Engineer: The target is a DUF1883 domain-containing protein from Myxococcota: MSDSVFKIECGPLSSVVVEMIGSAANVLVVDWNNLQNYRRGGTVRHLGGFYKQSPAVFRPGAGDWYVIVNSTGRTRASVSVRG

The starting antibody Fv, numbered sequentially along each chain, is: VH: DVQLQESGPSLVKPSQTLSLTCSVTGDSVSSNEWSWIRKFPGNRLEYMGFVLEDGSTGYNPSLKSRISITRDTSKNQYYLDLNSVTTEDTATYYCANEDYDYWGQGTLVTVSA VL: DIVLTQSPATLSVTPGNSVSLSCRASQSVGELLHWYQQKSHESPRLLIKYASQSVSGIPSRFSGSGSGTDFTLSINSVETEDFGMYFCQQIYSPSITFGGGTKLEIK

Modelled complex:
């Protein structure tokens, strides 16, 4: 089980696009506080969930965001911001 | 168990770039967040910045124009570069892991003419 | 930046007595606060994570409490090896900060 964490910066109308190759994965979009809650095993406020298909697309609003990609198999992810 | 070891010069002249290496064993540099922290004379601690699993970074705003944190996953090392140093950058520099339960021994860097 | 104010700056204690060290945050940090010990010529040692969670290898005489803005590190029956500096750290903000420290010294 491995986590990958990506830092992104969004404007108010930005889309976050997560492209995955390989196994299905959990994809969560969180702020800094909830990244820390994820790390400590606490309650996490997030966008996203389990994805079997690529891409996963989110519109979290302006700010700094963190994308957590969690997979039990082989998953290669890339994260981009559009718009 | 994870072990971290700082290395680099102990003396740097003003206006030069301070460059340090953190060598990591027992864990992969690409699998975690890694940090640089420094302690000034007088026991004040300052968080400098971090590098995430994807290689992206976050920096202390007071240092943002001068700091760079990078890594080499093939060597299992991550690095600190601090540009344009002054005597006020004299400190003991530490590397630490994501959970702050593993720290290097620290390396004293003196900035003097 | 979130300012962490530690008090007292110096605390003198006779070994065997118990003490409490205070850390106050300028805004709520929830439970995202850690405590460290640092002795002379040593690296910081994590004592308590997330305000109150124990850390493997740390003696049980160390405990933490609090949330929000007010945090306490308690040392029950201080031993001679406990003298040194104690720092709090918040990780609530990505602009991570430390408190100014409390020196624990022999009375």
């Amino acid at each position: 089980m491995s986590d990958s964490v990506f830092k992104i910066e969004c404007g108010p109308l930005s889309s976050v696009v997560v492209e995955m190759i390989g196994s299905a994965a959990n994809v969560l979009v969180v702020d800094w506080n909830n990244l820390q809650n994820y790390r400590r095993g606490g309650t996490v406020r997030h966008l996203g969930g389990f994805y079997k298909q690529s891409p996963a697309v989110f519109r979290p609003g302006a700010g700094d965001w963190y994308v957590i990609v969690n997979s039990t198999g082989r998953t290669r992810a890339s994260v981009s911001v559009r718009g | 168990d994870v072990q971290l070891q700082e290395s680099g010069p102990s003396l740097v002249k003003p206006s030069q770039t301070l460059s340090l290496t953190c060598s990591v064993t027992g864990d992969s540099v690409s699998s975690n967040e890694w940090s640089w922290i420094r302690k000034f004379p007088g026991n004040r601690l300052e968080y400098m910045g971090f590098v995430l699993e994807d290689g992206s970074t976050g920096y202390n705003p007071s240092l943002k124009s001068r700091i760079s944190i990078t890594r080499d996953t093939s060597k299992n090392q991550y690095y600190l570069d601090l540009n344009s140093v002054t005597t006020e950058d004299t400190a003991t520099y530490y590397c630490a892991n994501e959970d702050y339960d593993y720290w290097g021994q620290g390396t004293l860097v003196t900035v003097s003419a | 930046d979130i300012v962490l104010t530690q008090s007292p700056a110096t605390l003198s204690v006779t070994p065997g007595n118990s003490v409490s060290l205070s850390c106050r945050a300028s805004q709520s940090v929830g439970e995202l606060l850690h405590w460290y010990q640092q002795k002379s010529h040593e690296s910081p040692r994590l004592l308590i994570k997330y305000a109150s969670q124990s850390v493997s290898g740390i003696p049980s005489r160390f405990s933490g409490s609090g949330s929000g803005t007010d945090f306490t590190l308690s040392i029950n029956s201080v031993e001679t090896e406990d003298f040194g500096m104690y720092f709090c750290q918040q990780i609530y903000s990505p602009s991570i900060t430390f408190g100014g420290g409390t020196k624990l010294e022999i009375k």

Analyst: The structures and binding effects here may be plausible, but all are computed, not measured.

Engineer: What does light p.Pro94Glu do?

Analyst: Its predicted effect is positive, and it becomes the baseline. In CDR-L3, proline rests against the target's Trp32. Glutamate keeps that contact, forms a salt bridge with target Lys7 and hydrogen-bonds to Tyr66, while light Ser93 gains a backbone hydrogen bond to Trp32. These gains apparently outweigh having the target's negative Asp64 nearby.

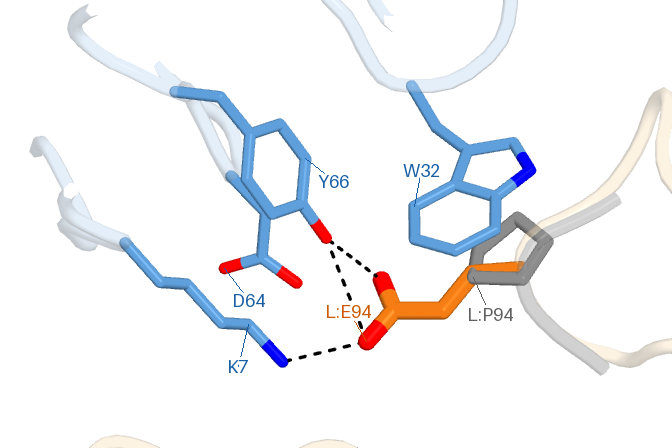
Light p.Pro94Glu with target Lys7, Trp32, Asp64 and Tyr66; the old side chain is gray, the new one orange and the target blue. Here and below, any dashes link polar atoms that lie close in one sampled model; only those that persist from model to model count as bonds in the text.

Engineer: And heavy p.Leu52Tyr?

Analyst: The predicted effect is negative. This CDR-H2 leucine lies against the target's Lys7 and Tyr66, whereas the tyrosine mutant has no reliable placement. The ring may be too bulky.

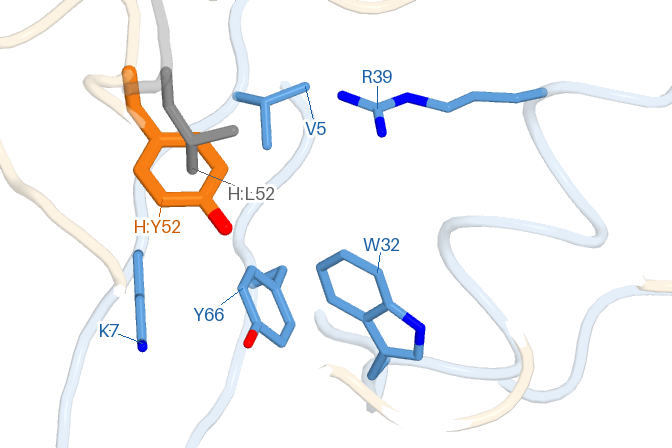
Heavy p.Leu52Tyr near target Val5, Lys7 and Tyr66.

Engineer: What about heavy p.Glu33Met + light p.Ser93Lys?

Analyst: The prediction is positive, so both carry forward. In CDR-H1, methionine replaces a salt bridge to the target's Arg39 with packing against it. Light Lys93 keeps serine's backbone hydrogen bond to target Trp32. Neither mutation can be credited alone.

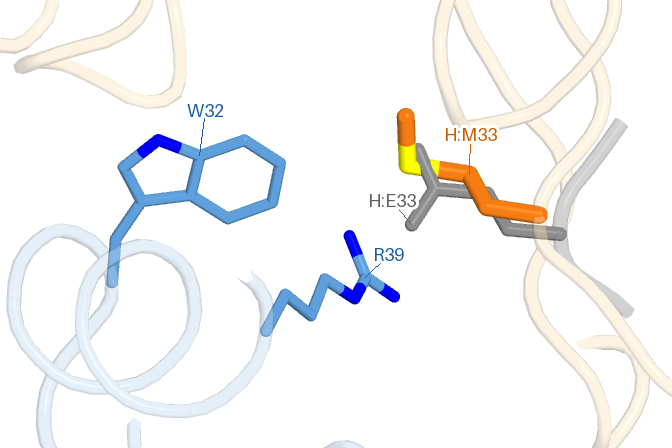
Heavy p.Glu33Met with target Trp32 and Arg39.

Engineer: How does light p.Ile91Thr + p.Tyr92Thr fare?

Analyst: Its predicted effect is strongly negative. In CDR-L3, position 91 keeps its backbone hydrogen bond to target Trp32 but loses its packing on Gln36. Position 92 trades packing on target Asn33 for a hydrogen bond, and light Leu32 loses Asn33 too. The smaller threonines probably cover this helix poorly.

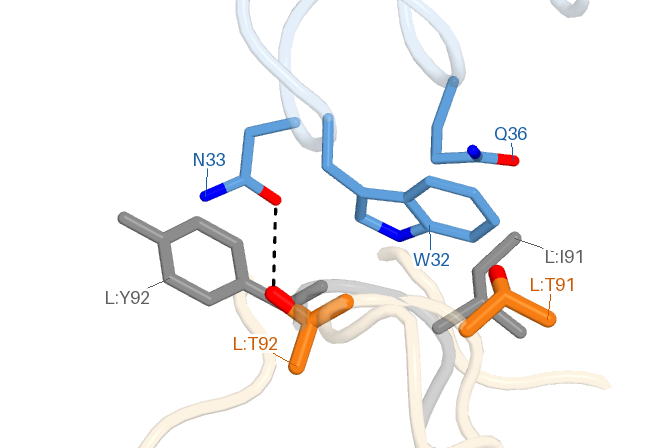
Light p.Ile91Thr + p.Tyr92Thr with target Trp32, Asn33 and Gln36.

Engineer: What happens with heavy p.Glu53Trp?

Analyst: It comes out negative in the prediction. This CDR-H2 glutamate touches the target's Val5. Tryptophan spreads along the strand over Ser4, Val5 and Phe6 and hydrogen-bonds to Val5's backbone. Light Ile96 gains target Trp32, but heavy Met33 loses Arg39. The extra surface may not make up for the missing negative charge.

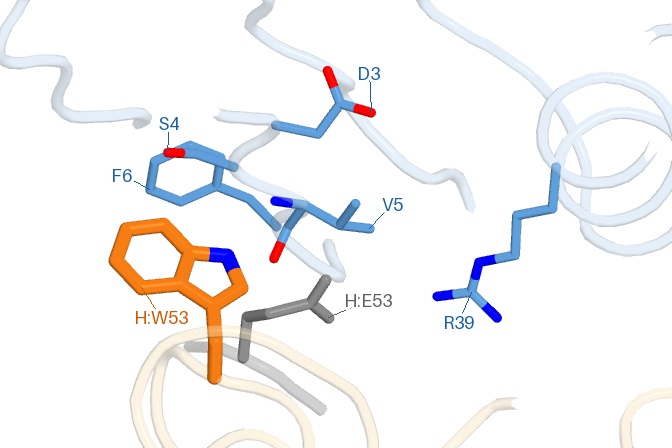
Heavy p.Glu53Trp with target Ser4, Val5, Phe6 and Arg39.

Engineer: And heavy p.Glu53Tyr + light p.Tyr50Arg?

Analyst: The pair has a negative predicted effect. Heavy Tyr53 also covers target Ser4 to Phe6. In CDR-L2, arginine retains tyrosine's contact with target Arg40 and adds hydrogen bonds to Asn37 and Gly41. However, the binder shifts: heavy Asp99 takes over target Arg39 from heavy Glu98, and light Glu31 loses its salt bridge to Arg40. Added positive charge may unsettle this arginine-rich patch.

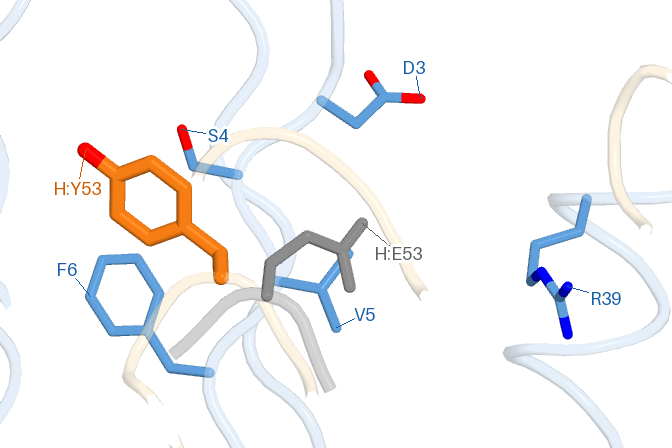
Heavy p.Glu53Tyr with target Ser4, Val5, Phe6 and Arg39.

Engineer: What does heavy p.Glu53Asp give?

Analyst: A neutral predicted effect, so glutamate stays. Aspartate still touches target Val5, although heavy Met33 loses target Arg39. Keeping the charge seems enough in this baseline.

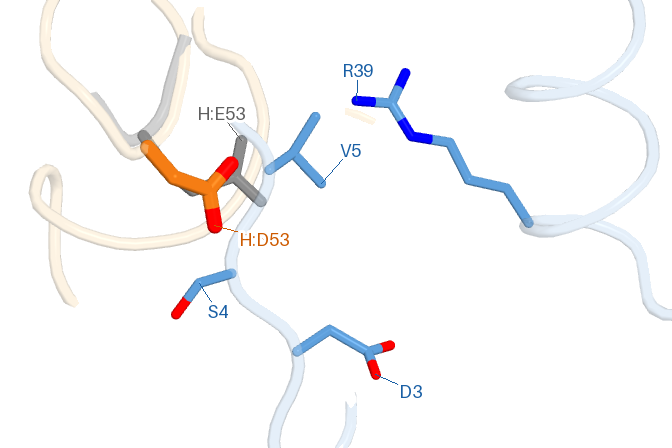
Heavy p.Glu53Asp with target Val5 and Arg39.

Engineer: How about heavy p.Met33Asp?

Analyst: The prediction is sharply negative. Methionine lies along the target's Arg39, but with aspartate no convincing complex emerges. Since the original glutamate reached Arg39, short length is a likelier problem than charge.

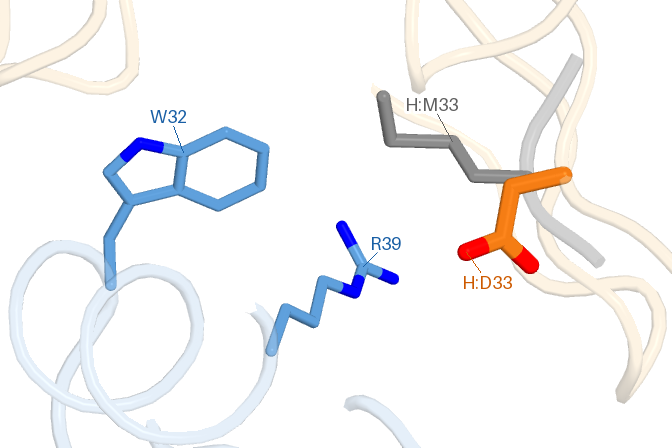
Heavy p.Met33Asp, overlaid on the baseline pose, with target Trp32 and Arg39.

Engineer: And heavy p.Glu53Tyr + light p.Lys93Met?

Analyst: Together they have a large negative predicted effect. The baseline touches target Val5 and the Trp32 region through these positions, while the mutant has no dependable pose. That leaves no contacts to show which mutation is responsible.

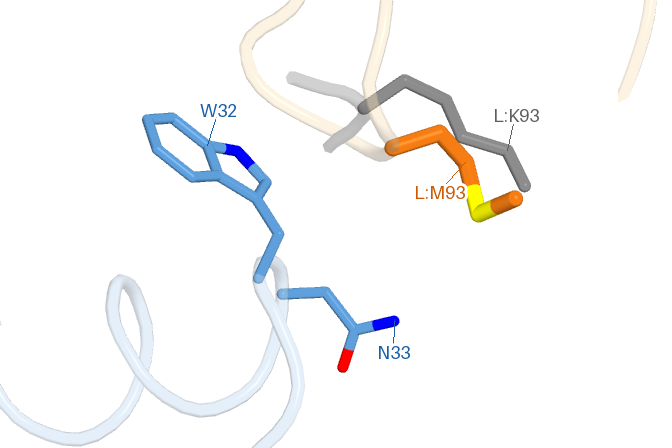
Light p.Lys93Met, overlaid on the baseline pose, with target Trp32 and Asn33.

Engineer: What comes of heavy p.Glu98Asp + light p.Tyr50Phe?

Analyst: Negative is the predicted direction. In CDR-H3, glutamate forms a salt bridge with the target's Arg39, whereas the shorter aspartate makes no lasting contact. Light Phe50 still lies against target Arg40. The lost bridge is the likelier cause, though the missing hydroxyl could contribute.

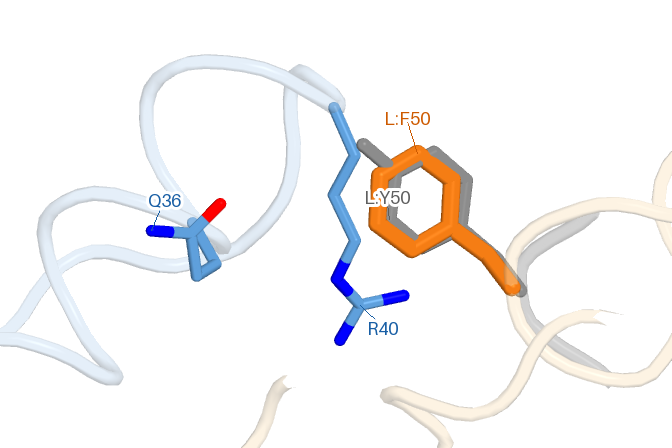
Light p.Tyr50Phe with target Gln36 and Arg40.

Engineer: What about heavy p.Asp54Gly?

Analyst: The effect is predicted to be positive, giving a new baseline. This CDR-H2 aspartate touches target Phe6 and hydrogen-bonds to Lys7's backbone. Glycine instead pairs backbone to backbone with target Val5. Heavy Thr57 loses its hydrogen bond to Lys7, but heavy Leu52, Glu53 and Ser56 gain packing on Val5, Ser4 and Phe6, respectively. Removing the side chain probably lets the loop settle along the strand.

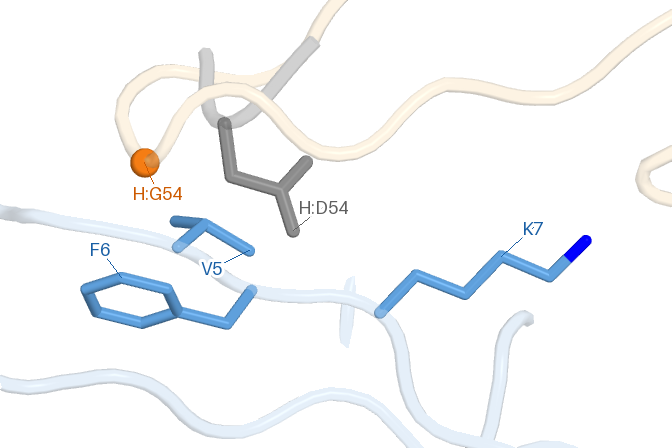
Heavy p.Asp54Gly with target Val5, Phe6 and Lys7.

Engineer: And heavy p.Thr57Ile + light p.Glu31Asp?

Analyst: This pair is positive in the prediction, and both join the baseline. Heavy position 57, in CDR-H2, only grazes target Lys7 either way. In CDR-L1, aspartate preserves the salt bridge to target Arg40, while light Leu32 loses contact with that arginine. The contacts don't explain the gain.

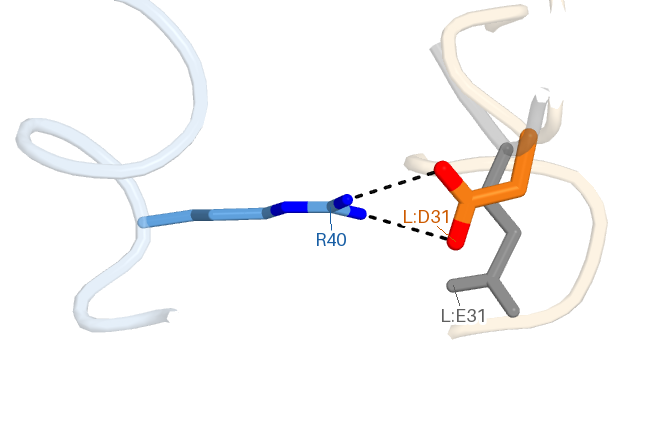
Light p.Glu31Asp with target Arg40.

Engineer: How does heavy p.Leu52Ile + p.Glu53Tyr do?

Analyst: The predicted effect is heavily negative. Isoleucine keeps leucine's contacts with target Val5 and Tyr66. Heavy Glu53, however, now touches target Ser4 and Val5 and forms a salt bridge with Arg39, and tyrosine retains only Ser4. Heavy Met33 also loses Arg39. Heavy Asp99 picks up a bridge to it, apparently without compensating.

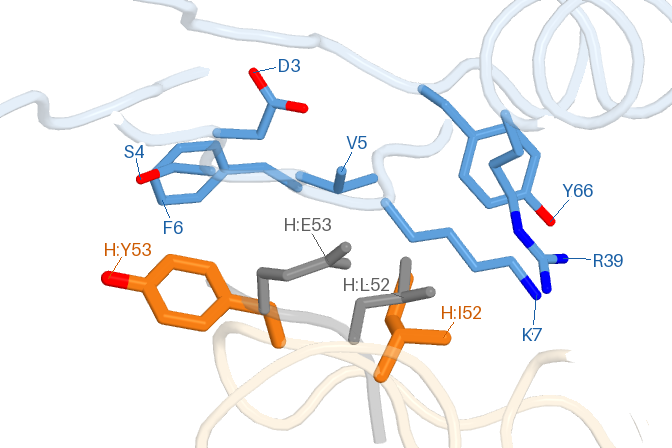
Heavy p.Leu52Ile + p.Glu53Tyr with target Ser4, Val5, Arg39 and Tyr66.

Engineer: What about heavy p.Glu53Ile + p.Ser56Tyr?

Analyst: A large negative effect is predicted. Isoleucine gives up glutamate's contacts and touches only target Asp3. In CDR-H2, serine lies against target Phe6 and Lys7 and bonds to Lys7's backbone; tyrosine engages only Lys7. Heavy Gly54 also loses its pairing with target Val5, suggesting the loop no longer sits properly.

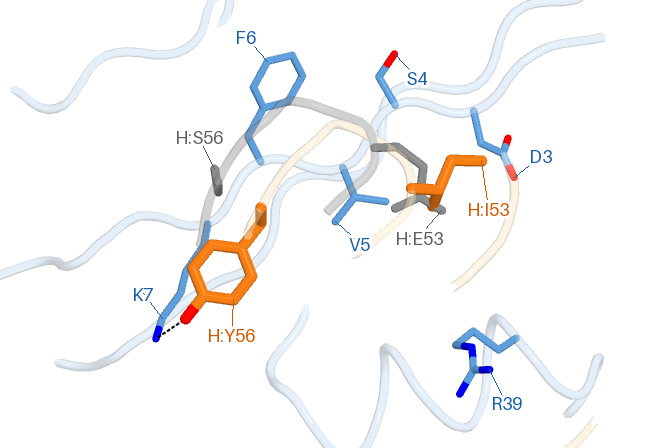
Heavy p.Glu53Ile + p.Ser56Tyr with target Asp3, Val5, Phe6, Lys7 and Arg39.

Engineer: And heavy p.Ser56Gln?

Analyst: Its effect is predicted as strongly negative. Glutamine keeps serine's packing on target Phe6 and Lys7 and the hydrogen bond to Lys7's backbone, so the contacts offer no explanation. A small residue may simply suit this loop better.

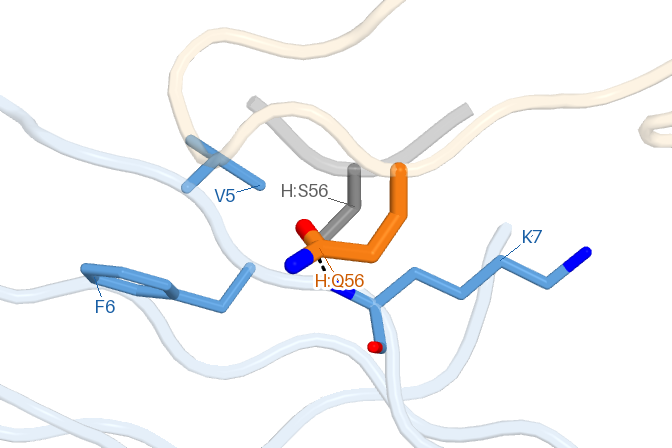
Heavy p.Ser56Gln with target Val5, Phe6 and Lys7.

Engineer: What does heavy p.Glu53Leu do?

Analyst: The prediction turns steeply negative. Leucine loses target Ser4, Val5 and the Arg39 salt bridge, touching only Asp3. This single mutation supports the idea that the position needs an acid.

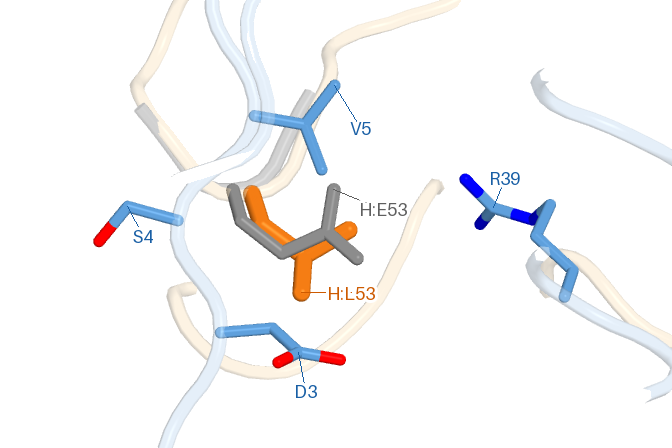
Heavy p.Glu53Leu with target Asp3, Ser4, Val5 and Arg39.

Engineer: How about heavy p.Leu52Trp + light p.Lys93Trp?

Analyst: For this pair, the predicted effect is very negative. Heavy Leu52 fits against target Val5 and Tyr66, and light Lys93 now only brushes Trp32. The mutant finds no trustworthy placement. Crowding at heavy 52 would fit the tyrosine result, but either tryptophan could be responsible.

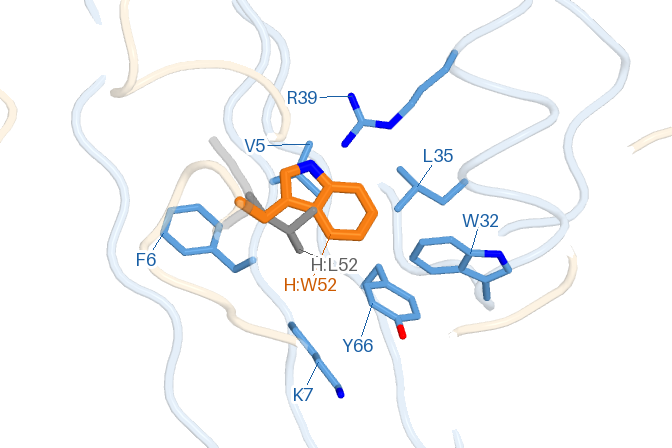
Heavy p.Leu52Trp, overlaid on the baseline pose, with target Val5, Lys7 and Tyr66.

Engineer: And light p.Tyr50Thr?

Analyst: It has a negative predicted effect. Tyrosine lies against the target's Arg40, which threonine hardly reaches. A broad ring probably suits arginine's long side chain and flat, charged tip better.

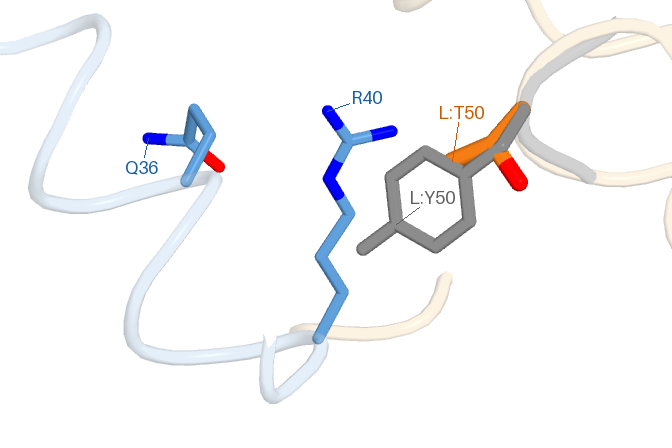
Light p.Tyr50Thr with target Gln36 and Arg40.

Engineer: Which design comes out best overall?

Analyst: The one with heavy p.Glu33Met + p.Asp54Gly + p.Thr57Ile and light p.Glu31Asp + p.Ser93Lys + p.Pro94Glu. Its predicted effect relative to the start is strongly positive, and its interface is modelled confidently: VH: DVQLQESGPSLVKPSQTLSLTCSVTGDSVSSNMWSWIRKFPGNRLEYMGFVLEGGSIGYNPSLKSRISITRDTSKNQYYLDLNSVTTEDTATYYCANEDYDYWGQGTLVTVSA VL: DIVLTQSPATLSVTPGNSVSLSCRASQSVGDLLHWYQQKSHESPRLLIKYASQSVSGIPSRFSGSGSGTDFTLSINSVETEDFGMYFCQQIYKESITFGGGTKLEIK

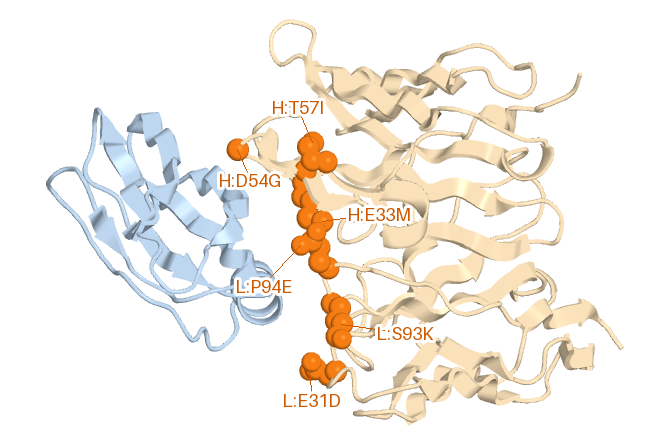
The whole final complex, with the target pale blue, the binder pale orange and the changed side chains as orange spheres.

Engineer: What does this target want from a binder?

Analyst: Along the target's strands, the predictions favor a close-fitting CDR-H2: leucine at heavy 52 against Val5 and Tyr66, glycine at 54 for backbone pairing, and a small serine at 56. They also favor glutamate at light 94, engaging target Lys7 and Tyr66.

On the helix, they favor covering target Trp32, Asn33 and Gln36 with nonpolar and aromatic side chains, as heavy Phe50 and light Ile91, Tyr92 and Ile96 do. The target's arginines suit an acid plus a packing partner: heavy Glu53 and Met33 for Arg39, light Asp31 and Tyr50 for Arg40.

They disfavor large rings at heavy 52, hydrophobic replacements at heavy 53, bigger residues at heavy 56 and aspartate at heavy 33. Shrinking light 50, or light 91 and 92 together, is also predicted to weaken binding.